# Antibody Fv design against an actinomycete helix-turn-helix domain-containing protein

Target sequence: MSGFEKVQVGASGSTVSVEEAAHMLGIGRTLAYRLAAAGELPVPVVRIGRKLRIPAAPLRALLGLEPGEA

Starting Fv, with heavy (HC) and light (LC) chains each numbered sequentially: VH: QVQLQQSGSELVRPGASVKLSCKASGYTSTGGPTHWVKQRPGQGLEWIGTIFPGSGTAYYDEKFKNKATLTVDTSSSTAFMQLSSLTSEDSAVYFCTRQVYNADDRHNETYWGQGTLVTVSA VL: QAVVTQESALTTSPGETVTLTCRSSTGEVTGGNGANWVQEKPDHFFTGLIGDASYRMPGVPARFSGSLIGHKAALTITGAQTEDESVYFCALDDDDTKVFGGGTKLTVL

Computed backbone of the complex, before any changes:
Amino acid sequence: MSGFEKVQVGASGSTVSVEEAAHMLGIGRTLAYRLAAAGELPVPVVRIGRKLRIPAAPLRALLGLEPGEA
Amino acid sequence: QVQLQQSGSELVRPGASVKLSCKASGYTSTGGPTHWVKQRPGQGLEWIGTIFPGSGTAYYDEKFKNKATLTVDTSSSTAFMQLSSLTSEDSAVYFCTRQVYNADDRHNETYWGQGTLVTVSA
Amino acid sequence: QAVVTQESALTTSPGETVTLTCRSSTGEVTGGNGANWVQEKPDHFFTGLIGDASYRMPGVPARFSGSLIGHKAALTITGAQTEDESVYFCALDDDDTKVFGGGTKLTVL
């Protein structure tokens, strides 16, 4: 809890799984989880419950996608 | 019509370094990764590493992390690979390949450069 | 480290259907391996054909298709043409690396 800022999850698709982020980033699942745990992904990682999630907006911005894309 | 234009061939001596470039053109708006791949004569393809533009974060295969250094200049849409302490084992064709995420199809499109021949000759 | 295995060579004829396969030493090839197929034509001309096991790149002829068959990734050319004579590589995401197969030399006679 401390060290993480709570992220208000908005409408459906405001975060994605590490697996979906890996697919969008073009890297393998195992590498993506290792980088997420180490804080070395090129996008923010947040903890929501027991799961690691990737905020969709920074991921879309990194990839040059329009905001709010599903 | 994404195109990757790589720098010209290199003839270099053992112990030298070389910096290869890979310039993206076409109307891509993605920050997708650039992968670098080695092909030696009569051999298959080896993944060297991957770099993300913007952040400049790079990931390497273990065999190459003391051989290759990946960088990117986002203003020119150019990725670079420096190879250091060259030996005859480094003589190969080196490719950049770039993934562009297609949000409509929800899949990556993959594009290849034409390759750069590096010859290390004593 | 995984070894990715492909047929070293296959021969077909124009109009025939041919299937190339891609196997991993570490287990079944699944969607998580992100199977990619690329074609190498003479003078190191590489063209991406298939991503994510079955996604045909824009502009790739419809005779090329990708699938997961049993424990392998497969590239099928339905109605092979003489211009399809090439070397075909598959690449799999395995652990934290990308691993290429040895390539299949396809001859079309």
């Amino acid at each position: 809890m401390s060290g993480f800022e709570k992220v208000q999850v908005g409408a459906s698709g405001s975060t994605v799984s590490v697996e979906e982020a890996a697919h969008m980033l073009g890297i393998g699942r195992t590498l993506a989880y290792r980088l997420a745990a180490a804080g070395e992904l090129p996008v923010p990682v947040v903890r929501i419950g027991r799961k690691l999630r990737i905020p969709a907006a920074p991921l879309r911005a990194l990839l040059g996608l329009e905001p709010g894309e599903a | 019509q994404v195109q990757l234009q790589q720098s010209g061939s290199e003839l270099v001596r053992p112990g030298a370094s070389v910096k290869l470039s890979c310039k993206a053109s076409g109307y891509t708006s993605t920050g997708g990764p650039t992968h670098w791949v080695k092909q030696r004569p009569g051999q298959g393809l080896e993944w060297i590493g991957t770099i993300f533009p913007g952040s400049g974060t790079a990931y390497y295969d273990e065999k190459f992390k003391n051989k290759a250094t990946l960088t990117v200049d986002t203003s020119s849409s150019t990725a670079f690979m420096q190879l250091s302490s060259l030996t005859s084992e480094d003589s190969a064709v080196y490719f950049c390949t770039r993934q562009v995420y297609n949000a409509d199809d929800r899949h990556n499109e993959t594009y290849w450069g034409q390759g750069t021949l590096v010859t290390v000759s004593a | 480290q995984a070894v990715v295995t492909q047929e070293s060579a296959l021969t077909t004829s124009p109009g025939e259907t041919v299937t190339l396969t891609c196997r991993s030493s570490t287990g079944e090839v699944t969607g998580g391996n992100g199977a990619n197929w690329v074609q190498e034509k003479p003078d190191h001309f590489f063209t991406g054909l298939i991503g994510d096991a079955s996604y045909r790149m824009p502009g790739v002829p419809a005779r090329f298709s990708g699938s997961l068959i049993g424990h392998k990734a497969a590239l099928t050319i339905t109605g092979a043409q003489t211009e399809d004579e090439s070397v075909y590589f598959c690449a799999l995401d395995d652990d934290d690396t990308k691993v290429f197969g040895g390539g299949t030399k396809l001859t079309v006679l």

All structures and binding outcomes here are predictions, with no experimental measurements behind them.

## CDR-L3

Round 1 introduces LC D95S/D96P. LC Asp95 only grazes target Thr30 and Leu31, while LC Asp96 rests against target Leu31 and forms a salt bridge with Arg34. Relative to the starting design, the pair seems to leave predicted complex formation unaffected, and it is not kept. Only a faint contact between the proline and target Leu31 remains, suggesting that the salt bridge is dispensable.

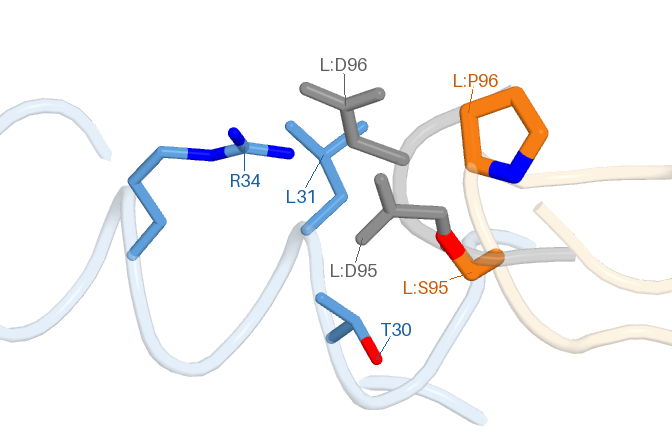
LC D95S/D96P beside target Thr30, Leu31 and Arg34, with old side chains gray, new ones orange and target residues blue. Here and below, any dashes link polar atoms that lie close in one sampled model; only those that persist from model to model count as bonds in the text.

Round 2 tests LC D93W, replacing an aspartate that lies against target Gly28. Modelled association improves, and this becomes the best design so far. The tryptophan covers target Ile27, Gly28 and Leu31, and some HC contacts rearrange. Its broad indole ring probably buries this nonpolar patch better than a small charged group can.

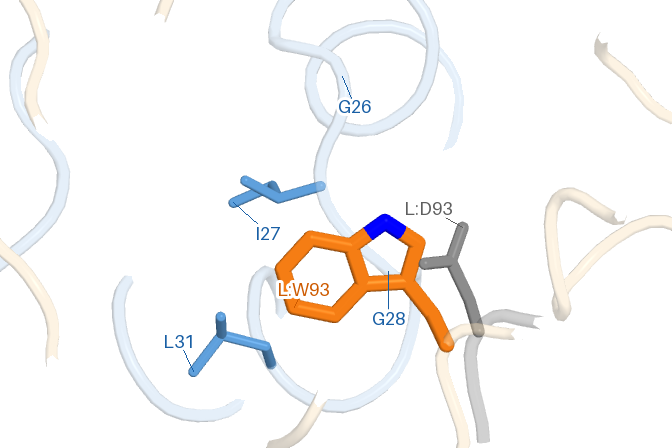
LC D93W beside target Gly26, Ile27, Gly28 and Leu31.

Round 3 changes that tryptophan, over target Ile27, Gly28 and Leu31, through LC W93F. The predicted outcome is a loss of affinity, so tryptophan stays. Phenylalanine contacts target Gly26, Ile27 and Gly28 but misses Leu31, suggesting that ring size matters.

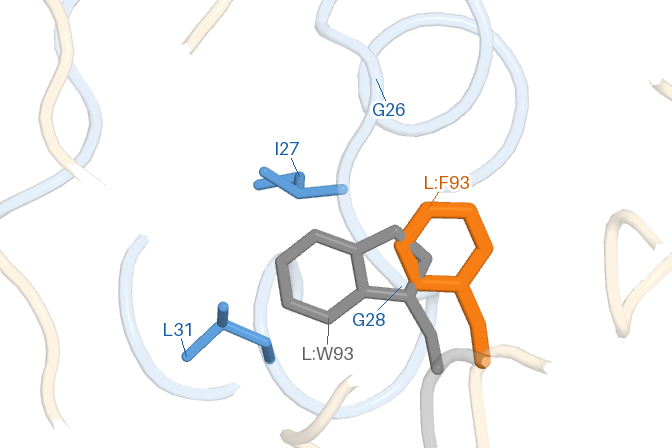
LC W93F beside target Gly26, Ile27, Gly28 and Leu31.

## CDR-H2 and the surrounding loops

Round 4 makes HC T50V/F52L. HC Thr50 has no stable contact, whereas HC Phe52 meets target Leu25, Ile27 and Pro42. With both substitutions in place, the target is predicted to be engaged better, and the pair is carried forward. The leucine retains target Ile27 and Pro42, and the valine brushes Leu31. HC Pro53 now reaches target Leu62, and HC Thr57 hydrogen-bonds to the target Glu40 backbone. A smaller hydrophobic residue may let the loop settle closer, although the two substitutions are not separated.

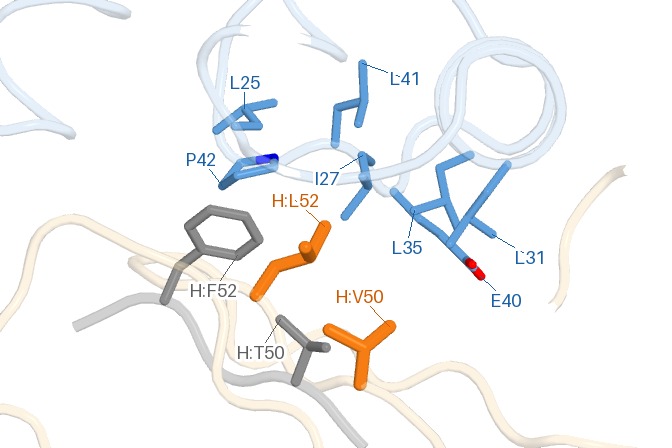
HC T50V/F52L beside target Leu25, Ile27, Leu31 and Pro42.

Round 5 combines HC T30L, at a position now without stable contact, with LC D95N, whose aspartate now touches target Thr30. Relative to the best design so far, computed complex formation seems unaffected, and neither is kept. The leucine finds no partner, and the asparagine preserves the existing contact.

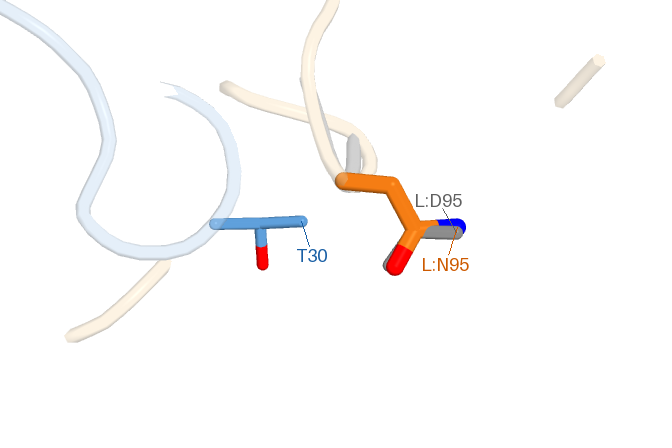
LC D95N beside target Thr30.

Round 6 introduces HC T57S/Y101E. HC Thr57 contacts target Leu35 and Glu40, and HC Tyr101 lies against target Met24 and Leu65. Predicted association deteriorates sharply, and the pair is dropped. The serine keeps the backbone hydrogen bond to target Glu40 but loses the packing, while the glutamate loses target Leu65. Removing a methyl group and putting a charge on a hydrophobic surface could each contribute.

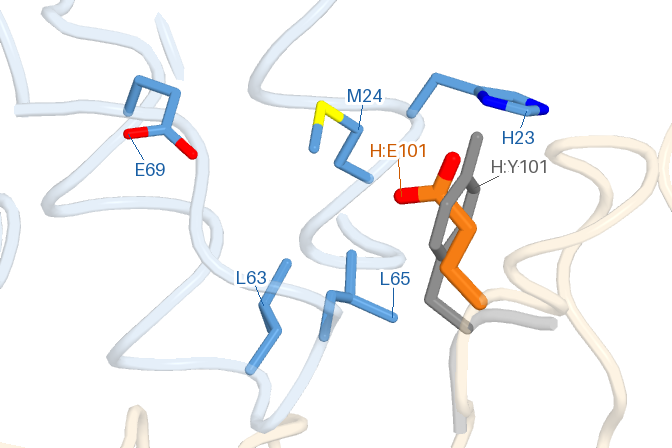
HC Y101E beside target Met24, Leu63 and Leu65.

Round 7 tests HC Y59H/H107K. HC Tyr59 sits against target Leu31 and Arg34, and HC His107 skims target His23. No change in affinity is predicted, and the pair is set aside. HC His59 retains only target Leu31, and the lysine stays marginal. A new salt bridge from LC Asp95 to target Arg34 may offset the lost contact.

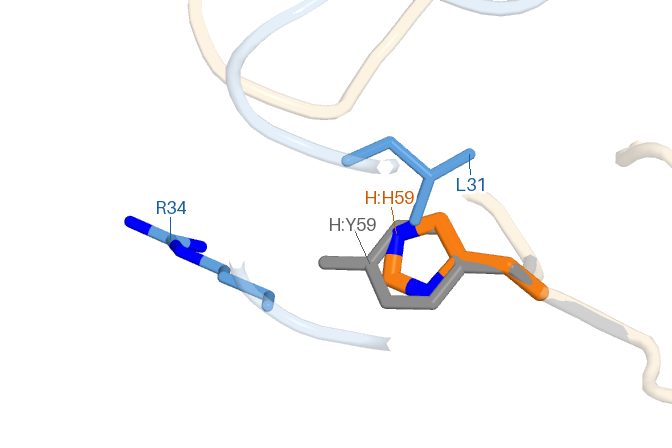
HC Y59H beside target Leu31 and Arg34.

## CDR-H1, CDR-H2 and their neighbors

Round 8 applies HC T30Y to a threonine with no persistent target contact. In the model, the target is engaged about as well as by the best design so far, which stands. The tyrosine reaches target Leu25, Leu62 and Leu63, but HC Leu52 loses target Pro42 and HC Pro53 loses target Leu62. The gains and losses may cancel.

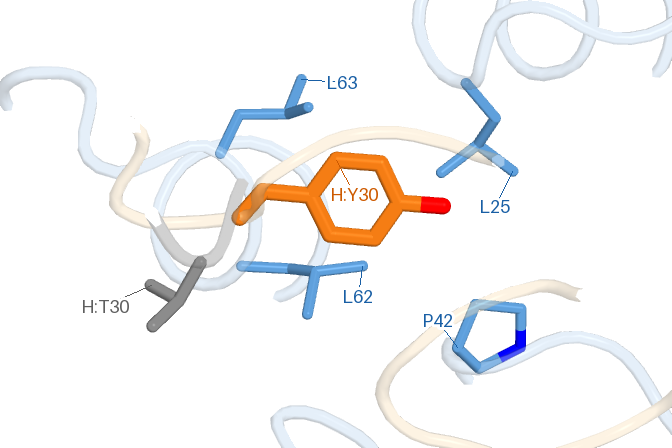
HC T30Y beside target Leu25, Pro42, Leu62 and Leu63.

Round 9 makes HC L52Q, replacing the leucine against target Ile27 and Pro42. The substitution is predicted to disfavor complex formation and is discarded. Glutamine keeps target Pro42 but loses Ile27, and HC Pro53 leaves target Leu62. A polar amide probably suits this hydrophobic site poorly.

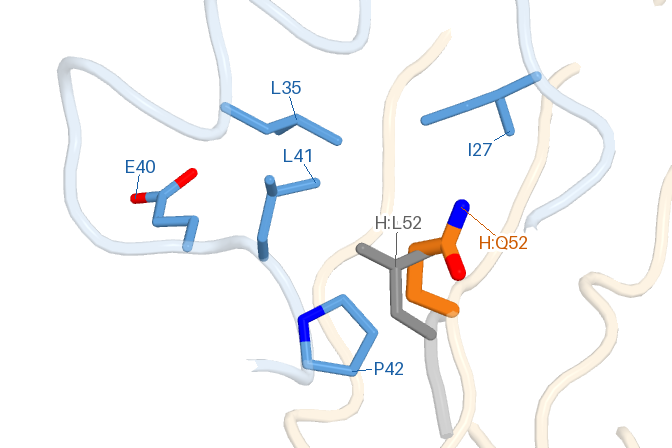
HC L52Q beside target Ile27, Leu35 and Pro42.

Round 10 pairs HC P33H with LC W93S. The proline rests on target Leu25 and Gly26, and the tryptophan spans Ile27, Gly28 and Leu31. Computed association deteriorates greatly, and neither is retained. The histidine keeps the proline's contacts and adds a hydrogen bond to the target Leu25 backbone, but the serine makes no lasting contact. HC Thr57 also loses its hydrogen bond. Given rounds 2 and 3, losing the indole is the likelier cause, though the histidine may contribute.

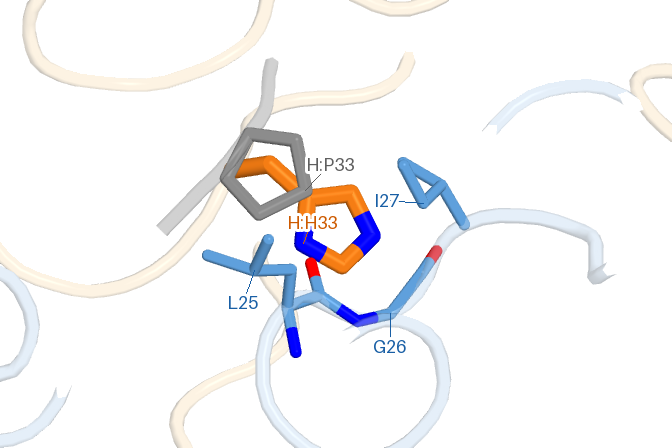
HC P33H beside target Leu25, Gly26 and Ile27.

Round 11 tries HC Y59D at the tyrosine touching target Leu31 and Arg34. Predicted affinity is about the same, and tyrosine stays. The aspartate keeps target Leu31 and forms a salt bridge with Arg34, again suggesting that pairing with this arginine brings little net benefit.

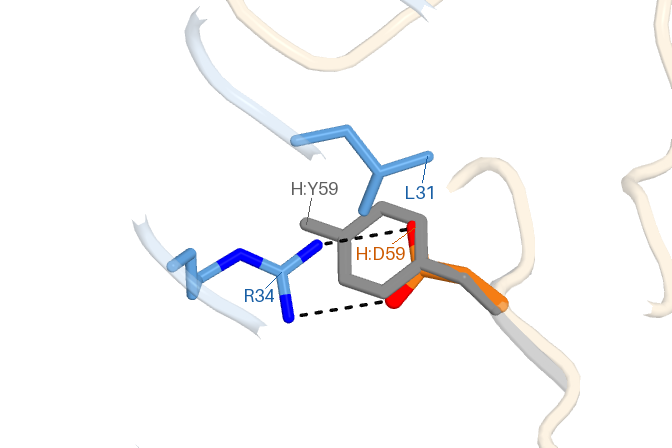
HC Y59D beside target Leu31 and Arg34.

Round 12 introduces HC T28E/L52F. HC Thr28 has no stable contact, and HC Leu52 meets target Ile27 and Pro42. With these in place, the target is predicted to be engaged less well, so both are dropped. The glutamate has no partner, and the phenylalanine regains target Leu25 while HC Pro53 loses target Leu62. This fits a preference for leucine over a bulkier ring, although an effect of the glutamate is not excluded.

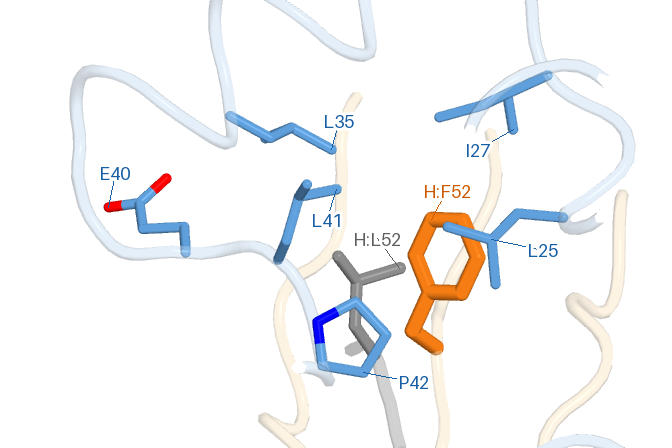
HC L52F beside target Leu25, Ile27 and Pro42.

Round 13 tests HC T57I/Y101E, replacing the threonine on target Leu35 and Glu40 and the tyrosine on Met24 and Leu65. Relative to the best design so far, the pair strongly disfavors computed complex formation and is rejected. The complex cannot be modelled reliably, so no contacts explain the result. Y101E recurs from round 6, but both times HC position 57 changes too.

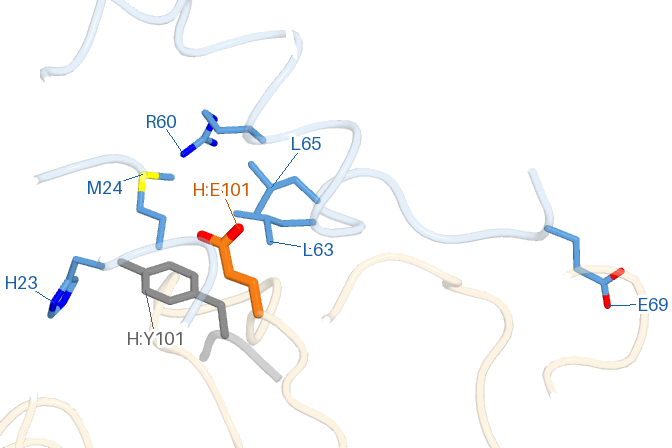
HC Y101E with target Met24, Leu63 and Leu65.

Round 14 makes HC T28N/P53W. The threonine lacks a steady partner, and the proline touches target Leu62. Predicted association seems to hold, and the pair is not adopted. Neither new residue makes a stable contact, so the proline's contact appears expendable.

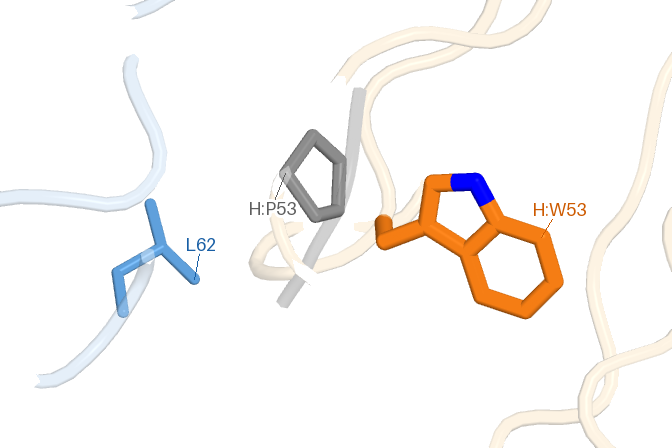
HC P53W with target Leu62.

Round 15 introduces HC S55D/T57I. HC Ser55 lies against target Pro42, and HC Thr57 contacts target Leu35 and hydrogen-bonds to the Glu40 backbone. The predicted outcome is a large loss of affinity, and both are discarded. The aspartate scarcely reaches target Pro42, while the isoleucine touches Glu40 but loses Leu35 and the hydrogen bond. The missing hydroxyl, a negative charge near target Glu40, or both may be responsible.

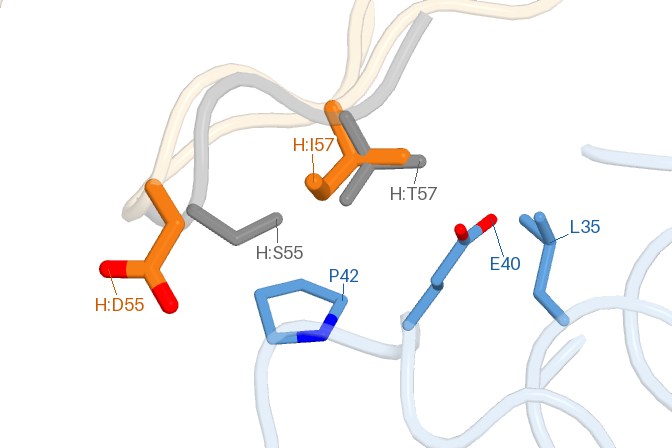
HC S55D/T57I beside target Leu35, Glu40 and Pro42.

## The target backbone from His23 to Gly26

Round 16 combines HC P33S with LC D95S. The proline sits on target Leu25 and Gly26, and the aspartate on Thr30. With the pair in place, the target is predicted to be engaged better, and both are carried forward. HC Ser33 hydrogen-bonds to the target Leu25 backbone, while LC Ser95 only brushes target Thr30 and Leu31. HC Pro53 gains packing with target Leu25, and LC Asp52 with target His23. A compact hydroxyl group may satisfy the target backbone while letting neighboring residues approach.

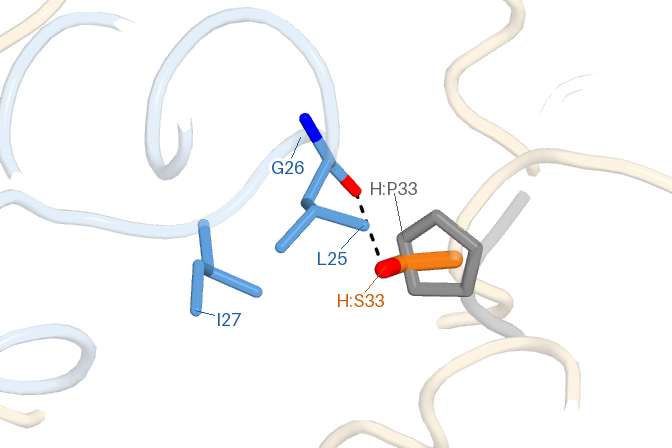
HC P33S beside target Leu25, Gly26 and Ile27.

Round 17 pairs HC N108T with LC S95D. The asparagine hydrogen-bonds to the target His23 backbone, and the serine lightly touches Thr30 and Leu31. Modelled complex formation seems unaffected, and neither is kept. Both replacements preserve those contacts. That aspartate returns without evident cost points to HC P33S as the source of the previous gain, without isolating it.

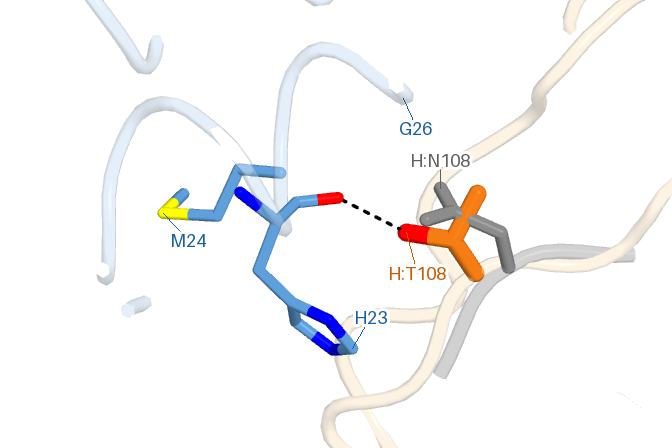
HC N108T beside target His23, Met24 and Gly26.

## The whole interface

The best design overall comes from round 16 and carries HC P33S/T50V/F52L and LC D93W/D95S. It is predicted to bind far better than the starting Fv, with a confidently modelled interface.

Final sequence: VH: QVQLQQSGSELVRPGASVKLSCKASGYTSTGGSTHWVKQRPGQGLEWIGVILPGSGTAYYDEKFKNKATLTVDTSSSTAFMQLSSLTSEDSAVYFCTRQVYNADDRHNETYWGQGTLVTVSA VL: QAVVTQESALTTSPGETVTLTCRSSTGEVTGGNGANWVQEKPDHFFTGLIGDASYRMPGVPARFSGSLIGHKAALTITGAQTEDESVYFCALWDSDTKVFGGGTKLTVL

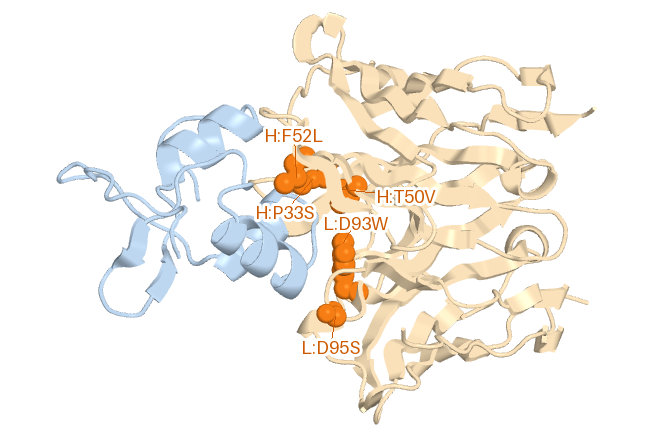
The final complex, with the target pale blue, the binder pale orange and side chains that differ from the start as orange spheres.

The predictions favor well-fitted hydrophobic cover around target Ile27. This means tryptophan at LC 93, large enough to reach target Leu31, and leucine at HC 52 against target Ile27 and Pro42, accompanied by valine at HC 50. They also favor small hydrogen-bonding side chains facing the target backbone: serine at HC 33 for target Leu25, threonine at HC 57 for target Glu40, and asparagine or threonine at HC 108 for target His23. HC Tyr101, over target Met24 and Leu65, appears worth preserving along with HC Thr57, although neither is tested alone.

The predictions argue against smaller or charged residues at LC 93, glutamine or phenylalanine at HC 52, and combinations that replace HC Thr57 while adding an acid at HC 55 or 101. HC positions 30, 53 and 59 and LC positions 95 and 96 appear tolerant, and neither extra packing from HC 30 nor a new salt bridge to target Arg34 brings a predicted gain.